Reviewing a minibinder against a RES domain-containing protein

The target was a RES domain-containing protein from Alphaproteobacteria, possibly a single domain of it. Its modelled binding site comprised neighbouring helical segments and the C-terminal tail.

Target sequence: MTNFSAITPERALVKTLLSSGYYARHCLDQHDYLPWLNVTAVLAAQQAATLALSAVGDLIPEQSGATEILLRATSPARLPPPYTLSLSTANRRAFDGLVTARNAFMHPRARPWHITALTLSRGLPVICNAVRHLVIIQPAVPDMITPSDVTIIETQIADIEALAVFLRDD

Starting sequence of the 65-residue minibinder: MLSIEELLKILKEIYNKPNPTEEDAKEMKKLIREMLKRPEQLSKEEMDFLWASIRVAYPVYKANQ

Structure prediction before any mutation:
């Protein structure tokens, strides 16, 4: 039998963002990708916050949801400056909108799933900012992400943000 | 109502400008949204170009946030 290799949290984040970037680039004409964009984007924020919290030895409760983990990463008691992620009330609500939609997809019902351009345009930049802050700009552990993987992450975040800006009403 | 071919011609003219303005980025967004009303009339290559156009417009919008 094949013995599968263990996957590091850093590699998992990179793969999640590769998937999310792919869905972002294709969801405008293939709307079936929208749930997967939502799922992978929320997961990326959760993974980035988990990496930062684990790096400082924080014991994240095993049943914590995505919002709880992201909020935990905003606590100066857990991630002291300069590592602390800043999150306004408006941005928290925008992130919660994506989490709510993701949860509806993850618990299938006998009804169609949907998401609005507004929900995506408000929430995706919050995710992109959180990942950039926690992993690239202010990583709690130096050299946690290789330079090659940083480039990959930056490319995917840029495409996800470009989608969010495109979806915005001006 | 402009055809996909006509919309793409206008989009390409803006795409090739060396220093796009905020108004250029808004016009690109409008053109792309119009074409996305008829996605079945767009080839893979044309969709790739729409995405490339979104990438060009994004930095202009980000600077004005």
């Amino acid at each position: 039998m094949t013995n599968f290799s263990a996957i590091t949290p850093e590699r998992a984040l990179v793969k999640t963002l590769l998937s999310s970037g792919y869905y972002a680039r294709h969801c405008l004409d293939q709307h079936d990708y929208l749930p997967w964009l939502n799922v992978t984007a929320v997961l990326a924020a959760q993974q980035a916050a988990t990496l930062a919290l684990s790096a400082v030895g924080d014991l994240i409760p095993e049943q914590s949801g995505a919002t709880e983990i992201l909020l935990r990463a905003t606590s100066p008691a857990r991630l002291p400056p300069p590592y602390t992620l800043s999150l306004s009330t408006a941005n928290r609500r925008a992130f919660d909108g994506l989490v709510t939609a993701r949860n509806a997809f993850m618990h299938p019902r006998a009804r169609p799933w949907h998401i609005t351009a507004l929900t995506l345009s408000r929430g995706l930049p919050v995710i992109c900012n959180a990942v950039r802050h926690l992993v690239i700009i202010q990583p709690a552990v130096p050299d946690m992400i290789t330079p090659s993987d940083v480039t990959i992450i930056e490319t995917q975040i840029a495409d996800i943000e470009a989608l969010a800006v495109f979806l915005r009403d001006d | 109502m402009l055809s996909i071919e006509e919309l793409l011609k206008i989009l390409k003219e803006i795409y090739n400008k060396p220093n796009p303005t905020e108004e250029d980025a808004k016009e690109m967004k409008k053109l792309i949204r119009e074409m996305l009303k008829r996605p079945e009339q767009l080839s893979k290559e044309e969709m790739d170009f729409l995405w490339a156009s979104i990438r060009v417009a994004y930095p202009v919008y980000k600077a004005n946030q």

All structures and outcomes came from comparing computational predictions, and none was measured.

In the starting model, the binder's second helix set Lys29, Ile32, Arg33 and Leu36 around target Phe166. Its third helix reached from target Asp29 and Leu28 across to Asp159, Ala162 and Val165. Each mutant was made from the working design, meaning the best one so far, and compared with it.

The first mutant combined Arg33→Ala and Tyr58→Ile. Arg33 had hydrogen-bonded to the target backbone at Phe166, Leu167 and Arg168, and Tyr58 to target Glu161. Against the working design, the mutant lost on predicted affinity and was dropped. Ala33 only grazed Phe166, while Ile58 still rested on target Ala162 and Val165. Neither new side chain could form hydrogen bonds, which probably explained the loss.

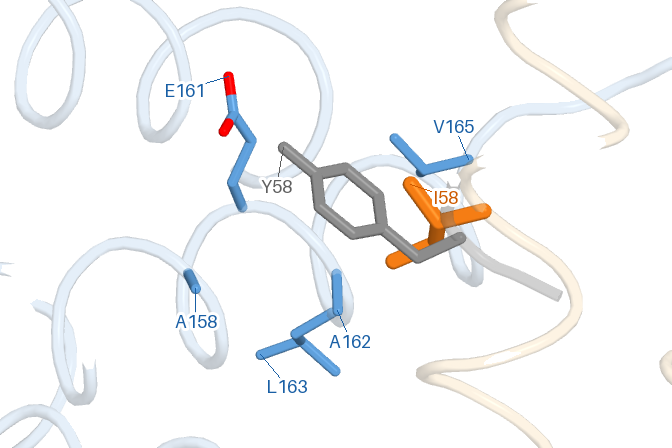
Tyr58→Ile near target Glu161, Ala162 and Val165, with the old side chain gray, the new one orange and target residues blue. Here and below, any dashes link polar atoms that lie close in one sampled model; the text follows the consensus of the predictions, so the two can differ.

Next came Arg33→Glu, Leu36→Phe and Pro39→Tyr. Arg33 had held the target's tail, Leu36 had lain against target Leu28 and Phe166, and Pro39, in a loop, had brushed target Asp29. The model suggested that these edits greatly hindered recognition. Glu33 made none of the backbone hydrogen bonds, Phe36 left Phe166 for Asp29, and Tyr39 also leaned on Asp29. A carboxylate cannot donate hydrogen bonds to backbone carbonyls, and the acidic tail may have repelled it too.

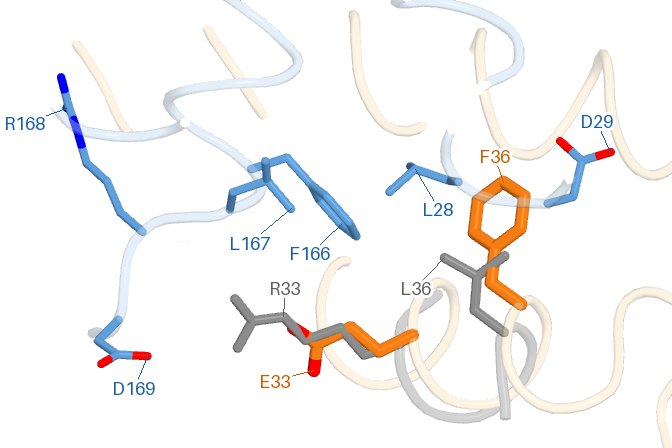
Arg33→Glu and Leu36→Phe with target Leu28, Asp29 and Phe166 through Asp169.

Tyr61→Pro and Gln65→Leu changed the binder's C-terminal end, where Tyr61 had covered target Val165 and Gln65 had just reached target Arg168. After these edits, the binder was predicted to bind much more loosely. Both new residues made only glancing contact, and the binder shifted. Its Lys29 gained a salt bridge to target Asp169 but lost its backbone bonds to Val165 and Arg168. Proline probably disturbed the third helix as well as removing the ring.

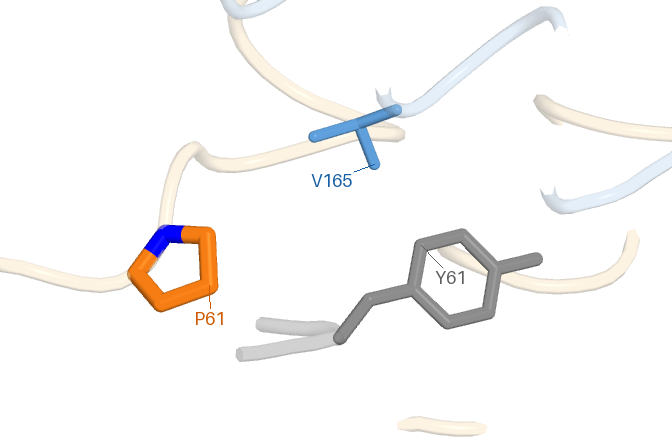
Tyr61→Pro beside target Val165, with the old binder laid onto the new pose.

Ile32→Leu, Arg33→Leu and Arg55→Lys followed. Ile32 and Arg33 had both touched target Phe166, and Arg55 had formed a salt bridge with target Asp159. In the model, the edits rendered the binder less sticky toward the target. Both leucines still met Phe166, and Lys55 kept the salt bridge. The likeliest cost was the backbone bonding of Arg33, which nonpolar packing could not replace.

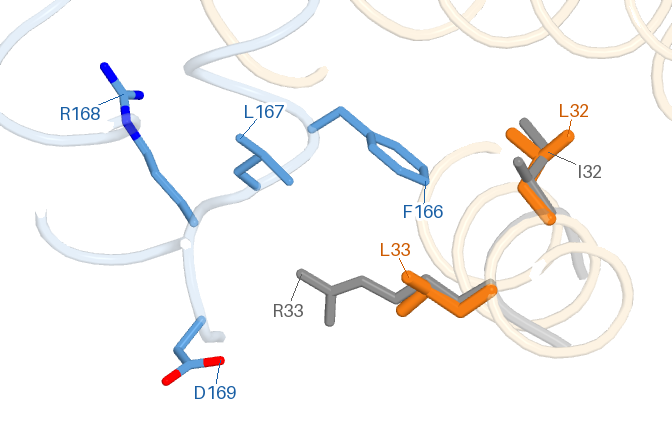
Arg33→Leu and Ile32→Leu with target Phe166 through Asp169.

Pro39→Ala and Gln65→Asn altered loop residues that had skimmed target Asp29 and Arg168, respectively. In predicted binding, this mutant performed like the working design, and it was not adopted. Ala39 remained marginal, Asn65 had no stable contact, and binder Trp51 picked up target Ala24. Neither loop position seemed to contribute much.

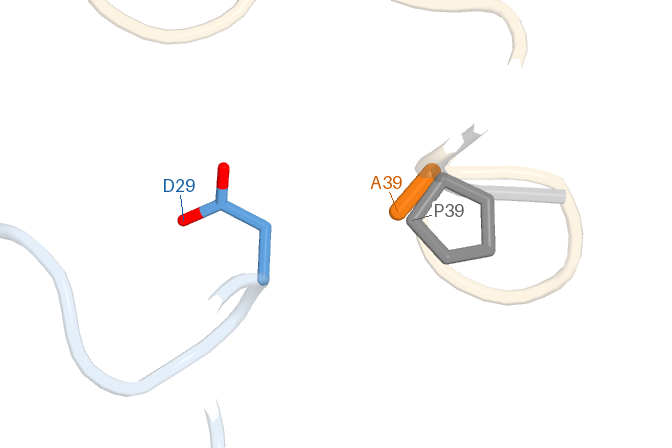
Pro39→Ala beside target Asp29.

Another mutant carried Ile32→Gln, Leu36→Phe and Tyr61→Lys. Ile32 and Leu36 had flanked target Phe166, while Tyr61 had sat on target Val165. It was expected to bind far less avidly than the working design. Gln32 and Phe36 kept their predecessors' partners, but Lys61 lost touch with the target, and binder Tyr58 came away from target Glu161. Placing a polar amide against Phe166 and uncovering Val165 may both have weakened the hydrophobic centre of the interface.

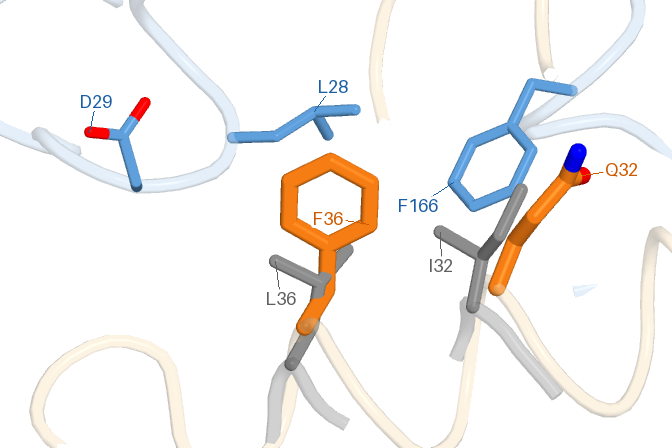
Leu36→Phe and Ile32→Gln with target Leu28, Asp29 and Phe166.

Glu22→Leu was paired with Trp51→Phe. Glu22, on the second helix, had no lasting target contact, whereas Trp51, on the third, had touched target Arg25, Leu28, Asp159 and Leu163. The mutant won on predicted affinity and became the working design. Phe51 settled against target Ala24, Arg25 and Asp159, and Leu22 stayed out of the interface. The smaller ring may have fitted better between the target's helices, although an indirect effect of Leu22 could not be excluded.

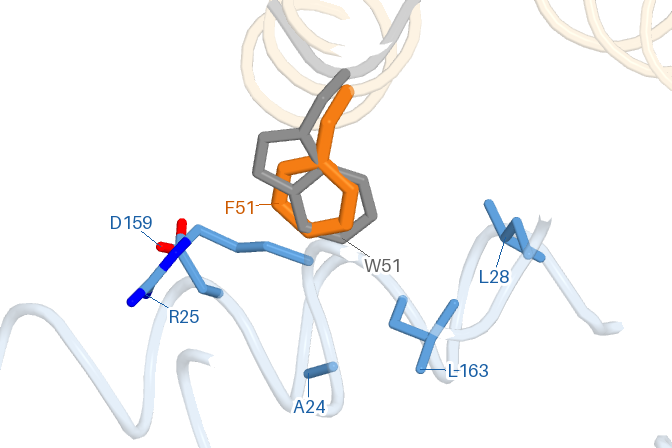
Trp51→Phe among target Ala24, Arg25, Leu28, Asp159 and Leu163.

On that background came Met47→Phe and Tyr58→His, both in the third helix. Met47 had touched target Asp29, and Tyr58 had spanned target Glu161, Ala162 and Val165. The model suggested that recognition was essentially unaffected, and the edits were left behind. Phe47 added contact with target Leu28, to no evident net benefit. His58 preserved the tyrosine's contacts, including the hydrogen bond to Glu161, so one polar ring apparently stood in for another.

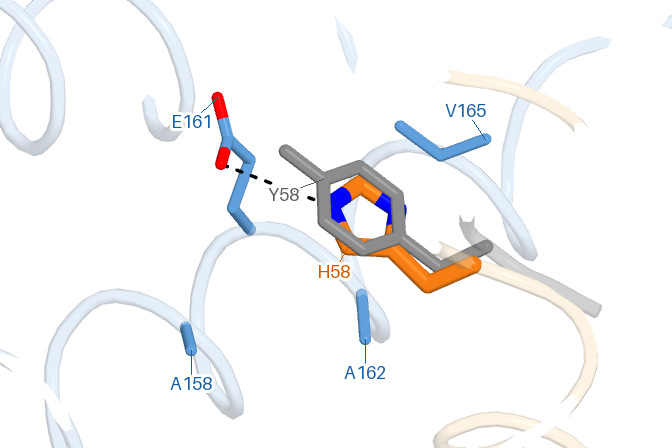
Tyr58→His near target Glu161, Ala162 and Val165.

Pro39→Lys and Lys62→Ile replaced a proline at the fringe of target Asp29 and a lysine close to the like charge of target Arg132. Afterwards the binder was predicted to bind about as before, so the working design stood. Lys39 hydrogen-bonded to the Asp29 backbone and Ile62 rested on target Glu161, but binder Tyr58 lost its hydrogen bond to that glutamate. These peripheral gains and losses may have cancelled.

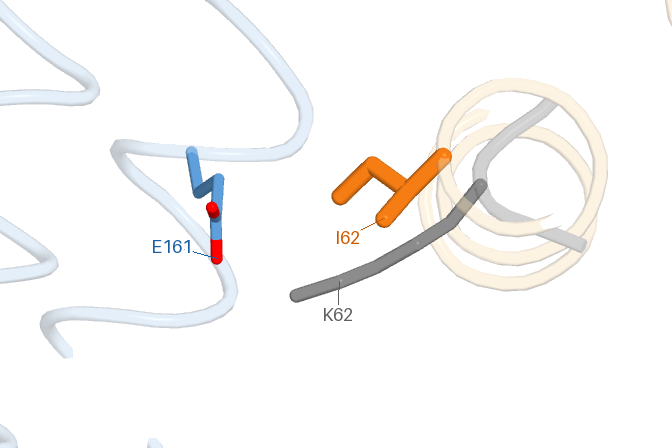
Lys62→Ile beside target Glu161.

Lys29→Ala, Leu36→Pro and Phe51→Leu were tried together. Lys29 had bonded to the target backbone at Val165 and Arg168, Leu36 had bridged target Leu28 and Phe166, and Phe51 had met target Ala24, Arg25 and Asp159. The edits made the modelled binder far less sticky. It could not be placed reliably, so no new contacts could be read. Losing the lysine's bonds, straining a helix with proline and removing an aromatic ring were all plausible causes.

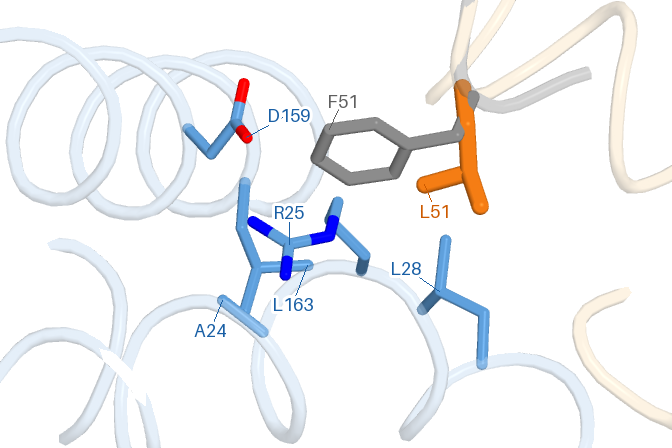
Phe51→Leu with target Ala24, Arg25, Leu28, Asp159 and Leu163.

Leu36→Phe and Tyr58→His were then combined, changing the residue on target Leu28 and Phe166 and the one bonded to target Glu161. This mutant underperformed the working design in computed binding. Phe36 traded Phe166 for target Asp29, and His58 kept its packing without the hydrogen bond. Because His58 had been tolerated alongside Phe47, suspicion fell on Phe36, whose rigid ring may have fitted less well than leucine.

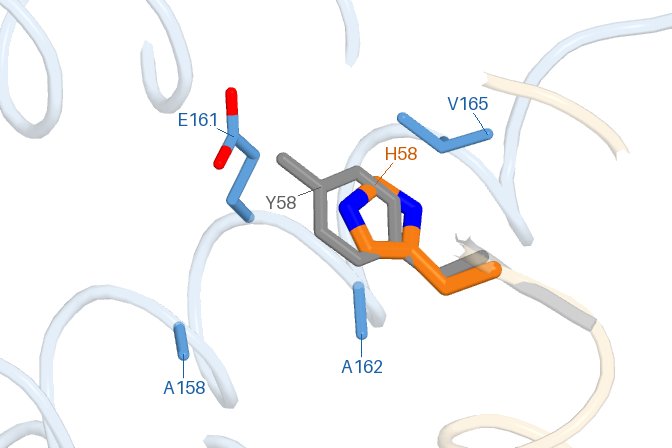
Tyr58→His with target Ala158, Glu161, Ala162 and Val165.

Lys29→Leu, Arg33→Leu and Arg55→Met exchanged basic side chains for nonpolar ones. Lys29 and Arg33 had hydrogen-bonded to the backbone near the target's C-terminus, and Arg55 had paired with target Asp159. The mutant was expected to bind much less avidly than the working design. No dependable arrangement of the complex emerged. This acidic site probably needed the positive charges and hydrogen-bond donors that had been removed.

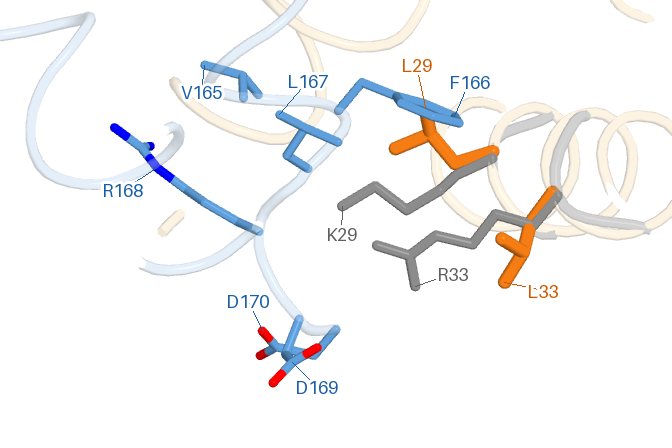
Arg33→Leu and Lys29→Leu near target Val165 through Asp170, with the mutant laid onto the earlier design's pose.

Arg33→Glu was next joined by Lys62→Trp. Arg33 had bonded to the backbone of target Phe166 and Arg168, and Lys62 had lain near target Arg132. Against the working design, the mutant lost heavily on predicted affinity. Its position on the target was too uncertain to assign contacts. Since position 62 had accepted isoleucine, charge reversal beside the acidic tail was the likelier cause, though the bulky tryptophan may have contributed.

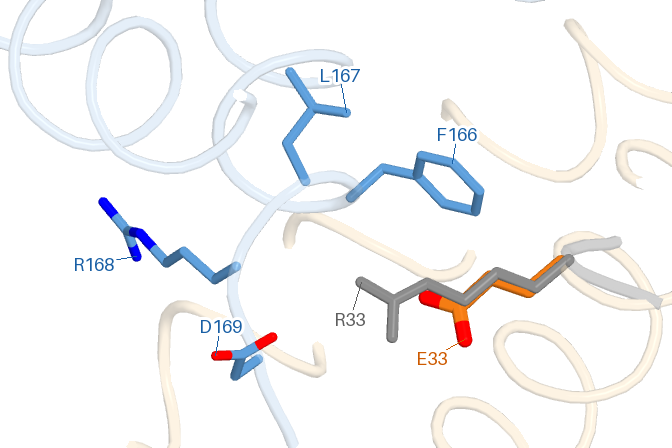
Arg33→Glu near target Phe166 through Asp169, with the mutant laid onto the earlier design's pose.

Met47→Trp, Ala57→Ile and Tyr58→Ala all fell on the third helix. Met47 had rested on target Asp29, Ala57 had no regular target partner, and Tyr58 had hydrogen-bonded to target Glu161. The model suggested that the edits enhanced recognition, and all three entered the working design. Trp47 lay against target Leu28 and Asp29 and hydrogen-bonded to the latter, while binder Leu36 gave up Leu28. Ala58 lost Glu161 but kept target Ala162 and Val165, and Ile57 made no consistent target contact. An indole offers both a broad face and an NH donor, which plausibly suited a leucine next to an aspartate, but its share of the gain was not isolated.

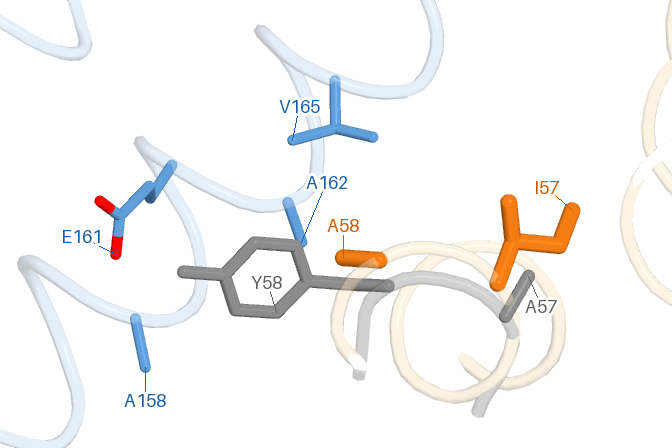
Tyr58→Ala and Ala57→Ile with target Glu161, Ala162 and Val165.

Lys29→Phe, Ile54→Gln and Lys62→Pro were made on that design. There, Lys29 had formed a salt bridge with target Asp170, Ile54 had nestled against target Ala162 and Phe166, and Lys62 had paired with target Glu161. After the edits, the binder was predicted to bind far more loosely. The model offered no trustworthy placement. Lost salt bridges, a polar group in the hydrophobic patch and a proline in the helix could each have played a part.

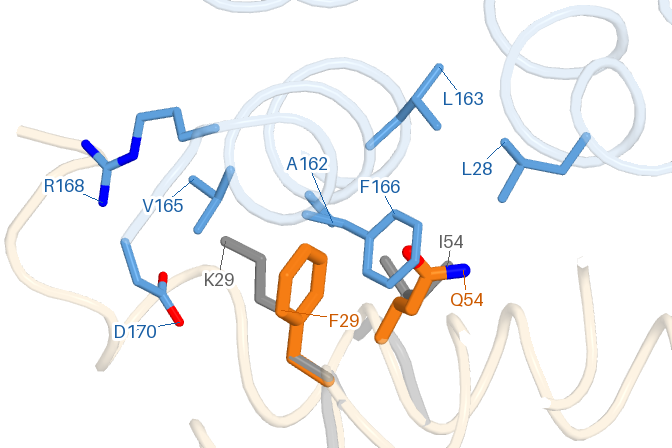
Lys29→Phe and Ile54→Gln near target Ala162, Phe166, Arg168 and Asp170, with the mutant laid onto the earlier design's pose.

A further mutant carried Lys29→Asn, Trp47→Met and Arg55→Ile. Lys29 had engaged target Arg168 and Asp170, Trp47 target Leu28 and Asp29, and Arg55 target Asp159. It underperformed the working design in predicted binding and was set aside. Asn29 hydrogen-bonded to target Asp169 instead, Met47 kept only its packing against Asp29, and Ile55 scarcely reached Asp159. The missing salt bridges and indole contacts probably outweighed the packing regained elsewhere, such as that of binder Leu36 against Leu28.

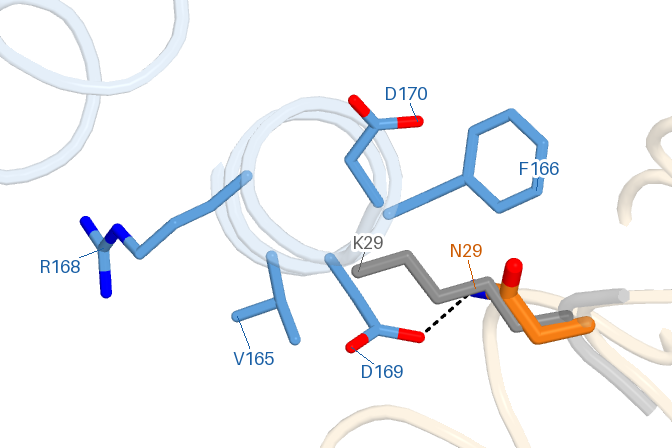
Lys29→Asn with target Phe166, Arg168, Asp169 and Asp170.

The best design overall therefore carried Glu22→Leu, Met47→Trp, Trp51→Phe, Ala57→Ile and Tyr58→Ala. It was predicted to bind far better than the starting design, and its interface was modelled with confidence.

Final sequence: MLSIEELLKILKEIYNKPNPTLEDAKEMKKLIREMLKRPEQLSKEEWDFLFASIRVIAPVYKANQ

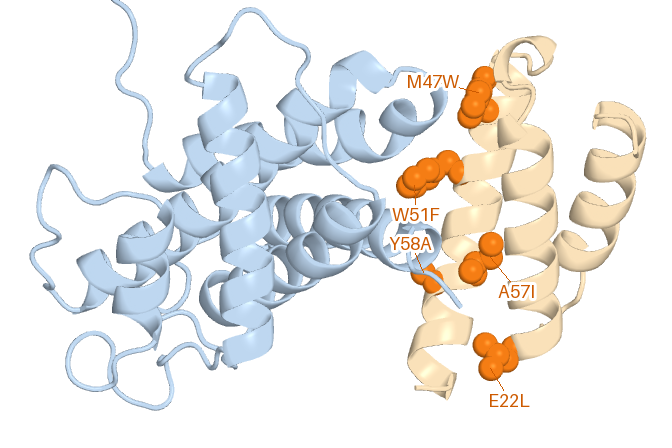
The whole final complex, with the target pale blue, the binder pale orange and side chains that differ from the start as orange spheres.

Taken together, the predictions favored a binder that surrounded target Phe166 with nonpolar side chains and met the acidic tail with long, positively charged hydrogen-bond donors. Binder Ile32, Leu36 and Ile54 did the first job, and Lys29 and Arg33 the second, supported by Tyr61 on target Val165 and Asp170 and by Arg55 on target Asp159. The gains came with phenylalanine at binder position 51, facing target Ala24 and Arg25, and tryptophan at 47, facing target Leu28 and Asp29. Binder position 58 could be as small as alanine, and positions 39, 62 and 65 tolerated some substitutions.

Because every mutant carried several edits, these assignments remained inferences. With that caution, the predictions favored keeping the positive charges at binder positions 29, 33 and 55 and the ring at 61, and avoiding polar side chains at 32 and 54, phenylalanine at 36, and proline within either contacting helix.